Researcher: The target is 2-phospho-L-lactate guanylyltransferase from Methanopyri.

Target sequence: MRFVVPFADRGDRKTRLSSCMDEETRERFALAMLRHVVRVLSKFGEVEVVTPDSSLSVPGTKVRRSDASLDELPLPDGEFGLVMSDLPLLSEEDVERALEGLKDADVVLCPSRRGGTSGVFVRKGVRFRPTFGGVSFPRNLRRAEKQGVEVAVVKSLGFFADVDEPEDLLDAALLGRREVAKIARSVVEV

Starting minibinder sequence: MTFKEKFASMIDAGISPEDIFGYAFDRVTDLLGRERMIGIYRYLAEKFPQHADYLNRLIKKLQ

Structure prediction before any mutation:
């Protein structure tokens, strides 16, 4: 299995958290979440981080520099999983459920909070390009339907609980593990 | 948003209480306290009757 994990540039990471985290803490937190997601995904295949940050290094991954928007990311020709980096609660079981969905579907979609899309898994030989931003999950369902591909939806805590706004930090502080939980708890009271 | 409201929003989104509390039961109890978690589980069981059996088992573990 091949995974693509997009990651923002330095200075653009988790800017909506600026009311409760200074820039240094936002950088540390965004990287902690990326390392967590990479650790989970690496159990199932090769991970490629795609980022405009030319200086980024993530042990155990290939890092591809790209200025492409989320909608225009370079995607593998074969089977792949596109997974967001801001999933502090992502588990191996979540990924297993998505991969199991590909046995009976061409595309697996994993919704995030506020109607977003945090995971997109595409079967070998299927061409599907997801869209992002705003309420993307219904748009992705519609795109898949228009293509006539078989779609499965995997609703899980790990794909749902992305962290983008201050109130989302409680999820990481309360339910998260390791570095991600430690940083979140240093900022929010439980 | 309160803790019970955060958990309720996850369940409303289709996330099972087992996904939320399965591995985190001891941790949330340590962080929030036994009495607070019993109240939260009662609230969630009333709001989501389809999950009441599981949530009531969690309450029993705390009593």
């Amino acid at each position: 299995m091949r995974f693509v994990v997009p990651f923002a540039d330095r200075g653009d990471r988790k800017t909506r958290l600026s009311s409760c985290m200074d820039e240094e803490t936002r950088e540390r937190f965004a990287l902690a979440m990326l390392r967590h997601v990479v650790r989970v995904l690496s159990k199932f295949g090769e991970v490629e981080v795609v980022t405009p940050d030319s200086s980024l290094s993530v042990p155990g991954t290939k890092v591809r520099r790209s200025d492409a928007s989320l909608d225009e990311l370079p995607l593998p020709d074969g089977e792949f999983g596109l997974v967001m980096s801001d999933l502090p609660l992502l588990s191996e079981e979540d990924v297993e459920r998505a991969l199991e969905g590909l046995k009976d579907a061409d595309v697996v979609l994993c919704p995030s909070r506020r109607g977003g899309t945090s995971g997109v898994f595409v079967r070998k030989g299927v061409r599907f390009r997801p869209t992002f931003g705003g309420v993307s999950f219904p748009r992705n369902l519609r795109r898949a339907e228009k293509q006539g591909v078989e779609v499965a939806v995997v609703k899980s805590l790990g794909f749902f609980a992305d962290v983008d706004e201050p109130e989302d930090l409680l999820d990481a502080a309360l339910l998260g593990r390791r570095e991600v939980a430690k940083i979140a708890r240093s900022v929010v009271e439980v | 948003m309160t803790f019970k409201e955060k958990f309720a929003s996850m369940i409303d989104a289709g996330i099972s209480p087992e996904d939320i509390f399965g591995y985190a039961f001891d941790r949330v109890t340590d962080l929030l306290g036994r009495e607070r978690m019993i109240g939260i589980y009662r609230y969630l069981a009333e709001k989501f009757p389809q999950h009441a059996d599981y949530l009531n088992r969690l309450i029993k573990k705390l009593q």

Modeller: Every structure and every effect on binding here is a computed prediction, not a measurement.

Researcher: The first round puts leucine in place of the binder's Val28. Is that affinity-enhancing, affinity-reducing or neutral?

Modeller: Neutral, by prediction, so the starting design remains the parent sequence. Valine, in the second helix, rests against the target's Leu174. Leucine also reaches Leu175, but binder Met10 and Leu32 lose contact with target Phe160 and Val190, respectively, which may cancel the gain.

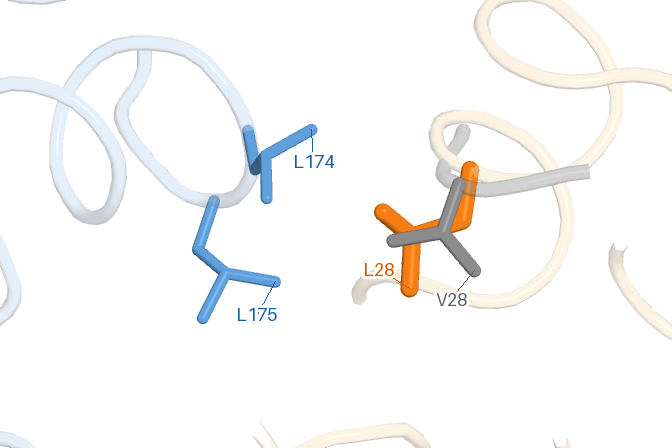
Leucine (orange) in place of binder Val28 (gray), with target Leu174 and Leu175 in blue. Each close-up shows one of several predicted models, with close polar atoms joined by dashes; a bond that most other predictions lack is treated as absent in the text.

Researcher: Does glutamate in place of Ile15 make the binder a weaker or stronger partner?

Modeller: Far weaker, the prediction suggests. This loop isoleucine nestles against the target's Lys155, Ser156, Leu157 and Phe160. With glutamate, the binder cannot be placed reliably, probably because a charge is costly to bury against that partly hydrophobic patch.

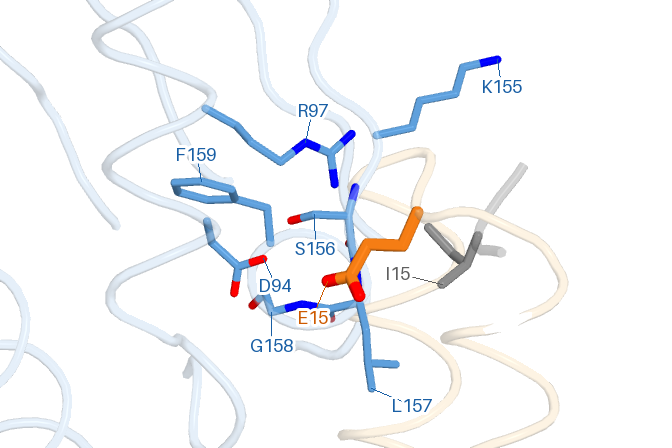
Glutamate in place of binder Ile15, overlaid on the parent pose, with target Lys155, Ser156 and Leu157.

Researcher: Does phenylalanine in place of the binder's Met10 strengthen binding?

Modeller: Yes, predicted binding strengthens, and this becomes the parent sequence. From the first helix, both side chains meet the target's Leu157, Phe160 and Asp171, but the rigid ring may fill that space better. Among other shifts, binder Phe7 reaches target Leu175, and the backbone of binder Ala13 gains a hydrogen bond to target Lys155.

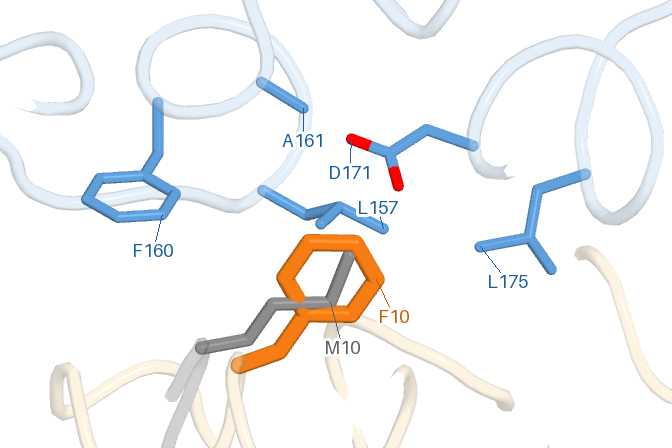
Phenylalanine in place of binder Met10, with target Leu157, Phe160 and Asp171.

Researcher: With valine in place of its Arg27, is the design a stronger binder?

Modeller: No, it is predicted to be weaker. This second-helix arginine lies against the target's Arg177, despite their like charges, and hydrogen-bonds to the backbone of target Leu175. Valine only grazes the surface, apparently too short to replace those contacts.

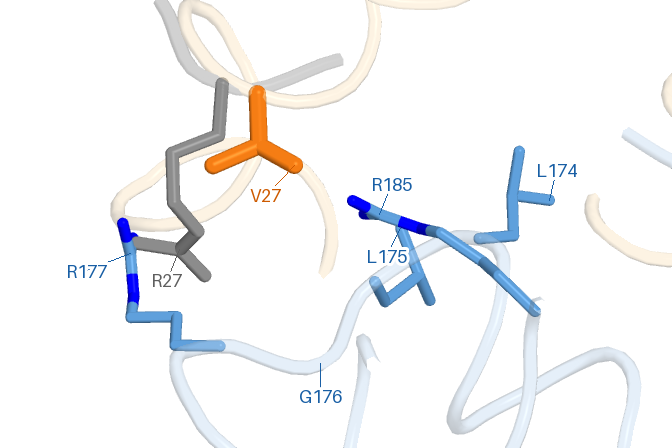
Valine in place of binder Arg27, with target Leu175, Gly176 and Arg177.

Researcher: How would you classify glutamate in place of the binder's Leu31?

Modeller: As affinity-reducing, in the prediction. Leucine, on the second helix, touches the target's Leu174, Arg185 and Val190. Glutamate keeps Leu174 and forms a salt bridge with Arg185, but loses Val190. The charge pair seems a poor trade for hydrophobic packing.

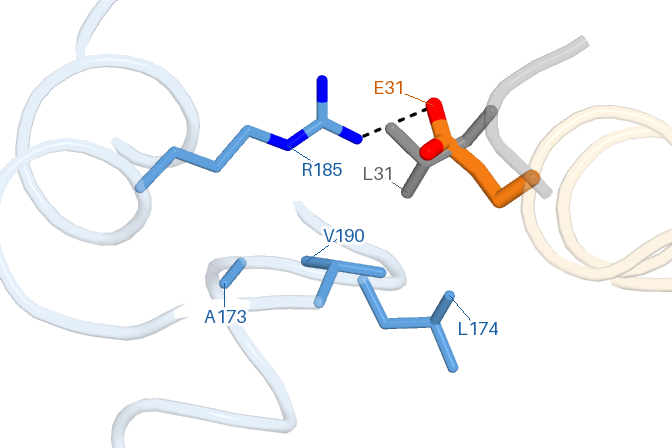
Glutamate in place of binder Leu31, with target Leu174, Arg185 and Val190.

Researcher: Is the binder a weaker or stronger partner with isoleucine in place of Phe10?

Modeller: Much weaker, as modelled. Isoleucine scarcely reaches the target's Leu157, Phe160 and Asp171, where the ring sits, and binder Ala13 and Arg27 lose hydrogen bonds to the target. A shorter, branched side chain probably leaves the site underfilled.

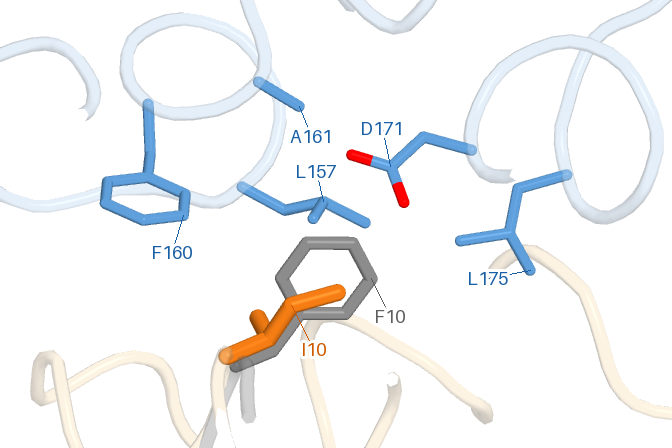
Isoleucine in place of binder Phe10, with target Leu157, Phe160 and Asp171.

Researcher: Does tyrosine in place of the binder's Phe10 strengthen binding?

Modeller: No, computed binding gets far weaker. Tyrosine keeps the ring's contacts and adds a hydrogen bond to target Asp171, yet binder Ala13, Asp19 and Leu31 all lose contacts. Its own contacts don't explain so large a drop, though the hydroxyl may be awkward to bury.

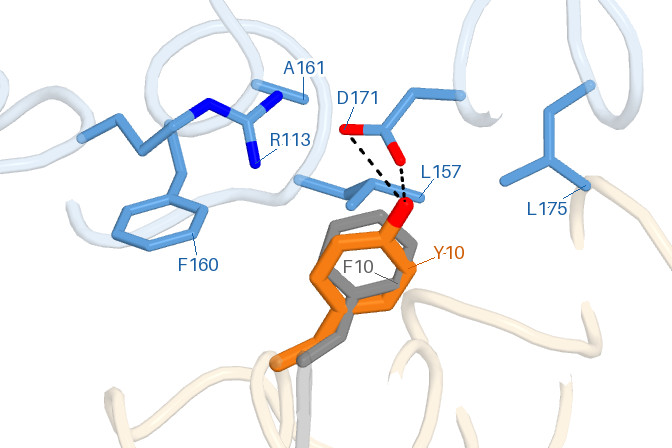
Tyrosine in place of binder Phe10, with target Leu157, Phe160 and Asp171.

Researcher: Is the binder stronger with isoleucine in place of Arg27?

Modeller: No, it is expected to bind more weakly. Isoleucine still leans on the target's Arg177, but lacks arginine's hydrogen bond to the backbone of target Leu175. Packing alone appears insufficient here.

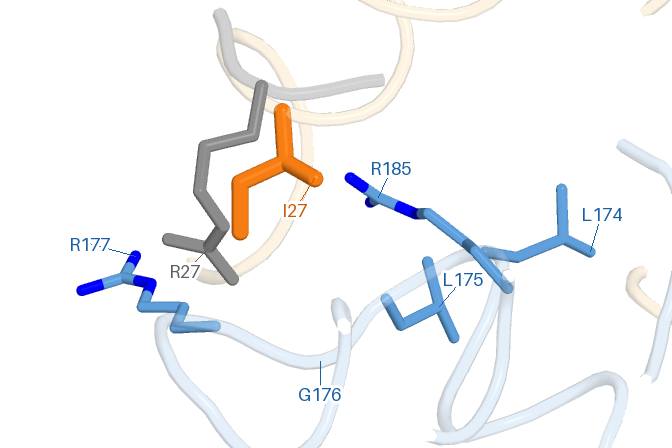
Isoleucine in place of binder Arg27, with target Leu175 and Arg177.

Researcher: This round has tyrosine in place of the binder's Phe3. Enhancing, reducing or neutral?

Modeller: It reduces predicted affinity. Phenylalanine, early in the first helix, sits among the target's Leu170, Leu174 and Val190. Tyrosine holds the leucines but loses Val190, suggesting that its hydroxyl suits this greasy patch poorly.

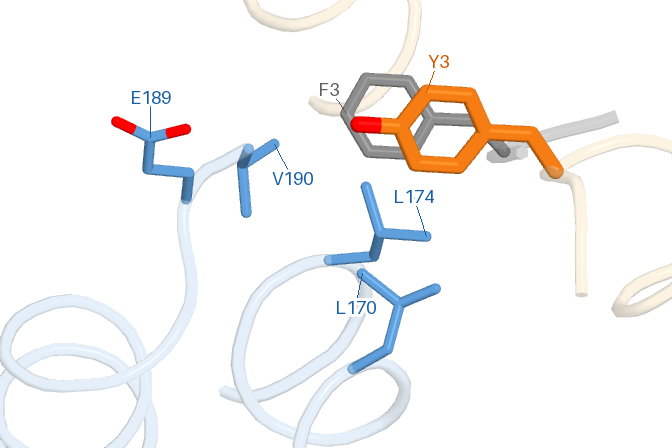
Tyrosine in place of binder Phe3, with target Leu170, Leu174 and Val190.

Researcher: Does glutamate in place of the binder's Ala24 give a weaker or stronger partner?

Modeller: Apparently neither, by prediction, so the parent sequence keeps alanine. That second-helix residue just brushes the target's Leu175, while glutamate settles against it and forms a salt bridge with target Arg177. The cost of stripping water from the charge may offset those gains.

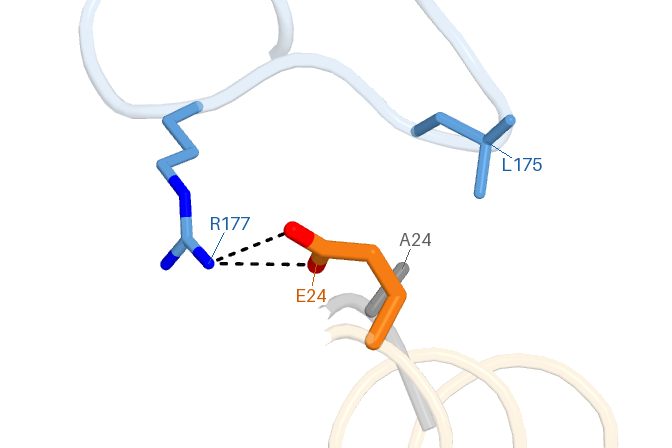
Glutamate in place of binder Ala24, with target Leu175 and Arg177.

Researcher: Does valine in place of the binder's Gly14 strengthen binding?

Modeller: No, predicted binding falls sharply. This loop glycine hardly meets the target's Lys155, yet the valine variant has no dependable bound position. Direct contacts don't account for that. Glycine may allow a turn that valine strains, or there may be no room for a side chain.

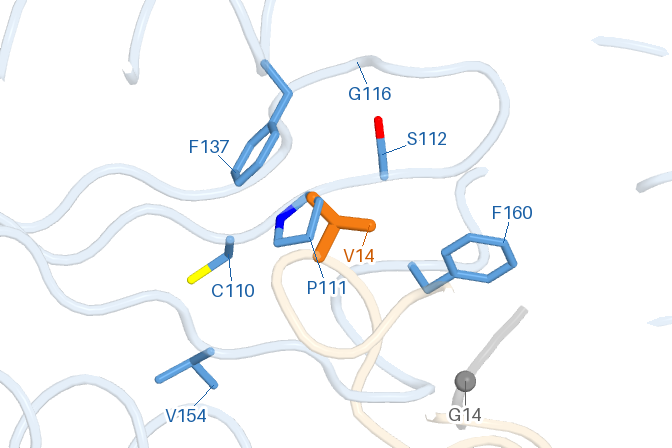
Valine in place of binder Gly14, overlaid on the parent pose, with target Pro111, Val154 and Phe160.

Researcher: With glutamate in place of its Asp19, is the design a stronger binder?

Modeller: Yes, it is modelled as stronger, and the substitution joins Phe10 in the parent sequence. In the second helix, either acid forms a salt bridge with the target's Arg97, touches its Leu157 and hydrogen-bonds to that leucine's backbone, despite target Asp94 nearby. Glutamate also reaches target Ser156, while binder Phe7 gains contact with target Leu174. The extra length may allow an easier fit.

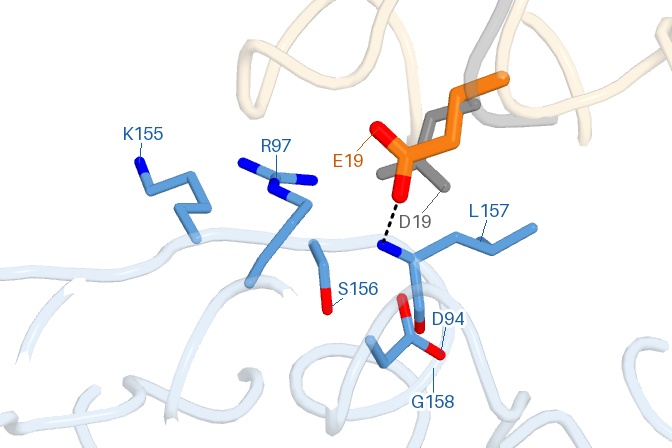
Glutamate in place of binder Asp19, with target Arg97, Ser156 and Leu157.

Researcher: How would you classify valine in place of the binder's Leu31?

Modeller: Affinity-reducing, as computed. Valine retains the target's Val190 but lets go of its Leu174 and Arg185. The position seems to need leucine's reach as well as its hydrophobicity.

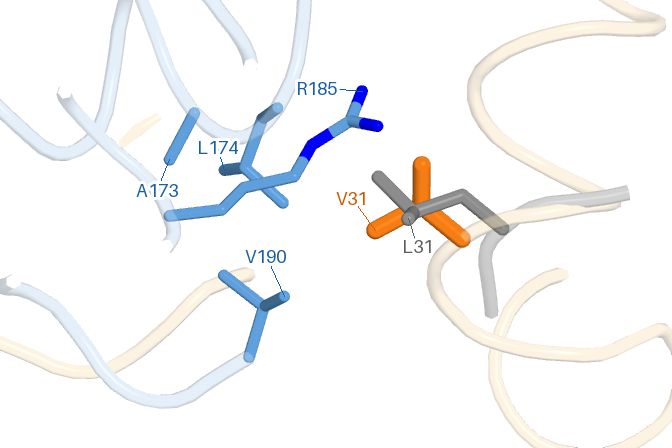
Valine in place of binder Leu31, with target Leu174, Arg185 and Val190.

Researcher: Is the binder a weaker or stronger partner with threonine in place of Arg27?

Modeller: Weaker, according to the prediction. Threonine only skims the target's Leu174 and Arg185, giving up the hydrogen bond to its Leu175 and the packing against its Arg177. A polar group presumably helps little on so short a side chain.

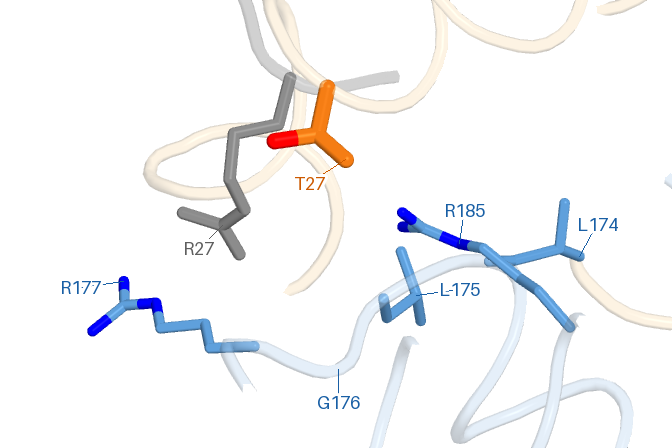
Threonine in place of binder Arg27, with target Leu174, Leu175, Arg177 and Arg185.

Researcher: Does proline in place of the binder's Glu19 strengthen binding?

Modeller: No, modelled binding gets much weaker. Proline makes no lasting contact, so the salt bridge to the target's Arg97 and the hold on its Ser156 and Leu157 disappear. Proline may also distort the helix.

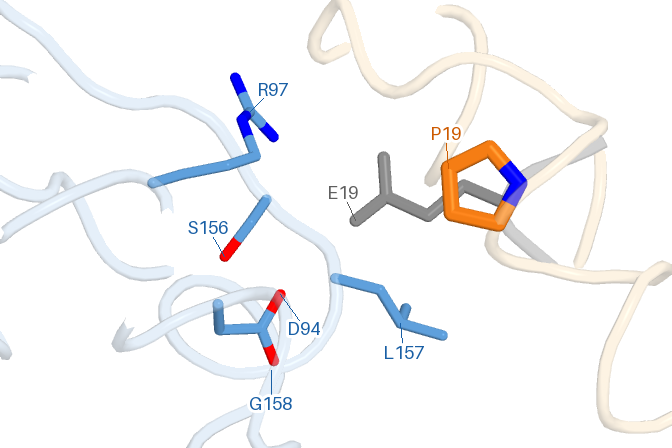
Proline in place of binder Glu19, with target Arg97, Ser156 and Leu157.

Researcher: Is the binder stronger with phenylalanine in place of Leu32?

Modeller: No, it is predicted to be far weaker. Both side chains reach from the second helix to the target's Leu174 and Val190, so those contacts don't explain it. Binder Lys6 and Phe7 lose target Leu174, however, hinting that the larger ring shifts the helices, even as hydrogen bonds form elsewhere.

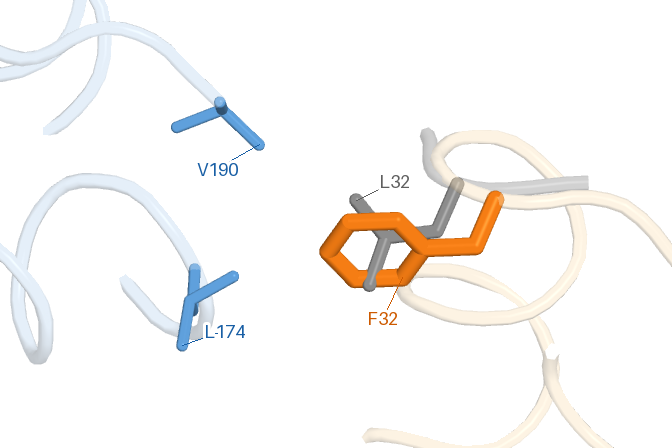
Phenylalanine in place of binder Leu32, with target Leu174 and Val190.

Researcher: Which design ranks highest overall?

Modeller: The one with phenylalanine in place of Met10 and glutamate in place of Asp19. It is predicted to bind far better than the start, with a confidently modelled interface.

Its sequence is: MTFKEKFASFIDAGISPEEIFGYAFDRVTDLLGRERMIGIYRYLAEKFPQHADYLNRLIKKLQ

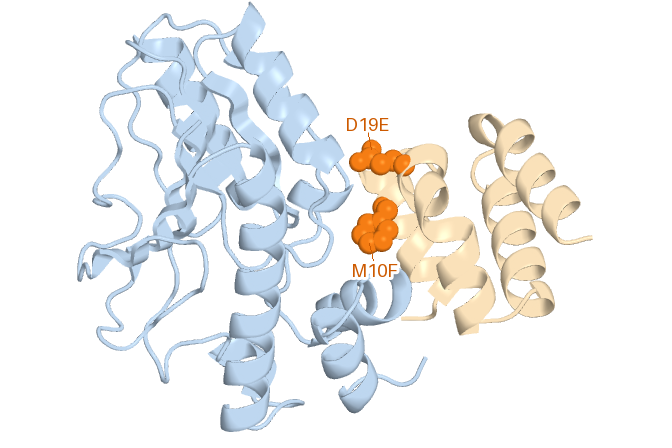
The whole final complex, with the target pale blue, the binder pale orange and the changed side chains, Phe10 and Glu19, as orange spheres.

Researcher: What does this target want from a binder?

Modeller: The predictions favor closely fitted hydrophobic side chains on two patches. Binder Phe10 and Ile15 cover the target's Leu157 and Phe160, while binder Phe3, Leu31 and Leu32 gather around its Leu174 and Val190. Among the residues compared, phenylalanine does best at binder positions 3 and 10, and leucine at 31 and 32.

Around those patches, they favor long polar side chains: binder Glu19 to pair with target Arg97, and binder Arg27 to reach the target backbone. Binder Lys6 also pairs with target Asp171, and binder Phe7 adds packing, though no round tests either.

In the binder, they disfavor tyrosine at 3 or 10, glutamate at 15 or 31, shorter branched residues at 10, 27 or 31, a ring at 32, proline at 19, and valine for the loop glycine at 14. An added salt bridge or hydrogen bond is no guarantee of better predicted binding, particularly when it comes at the expense of hydrophobic fit.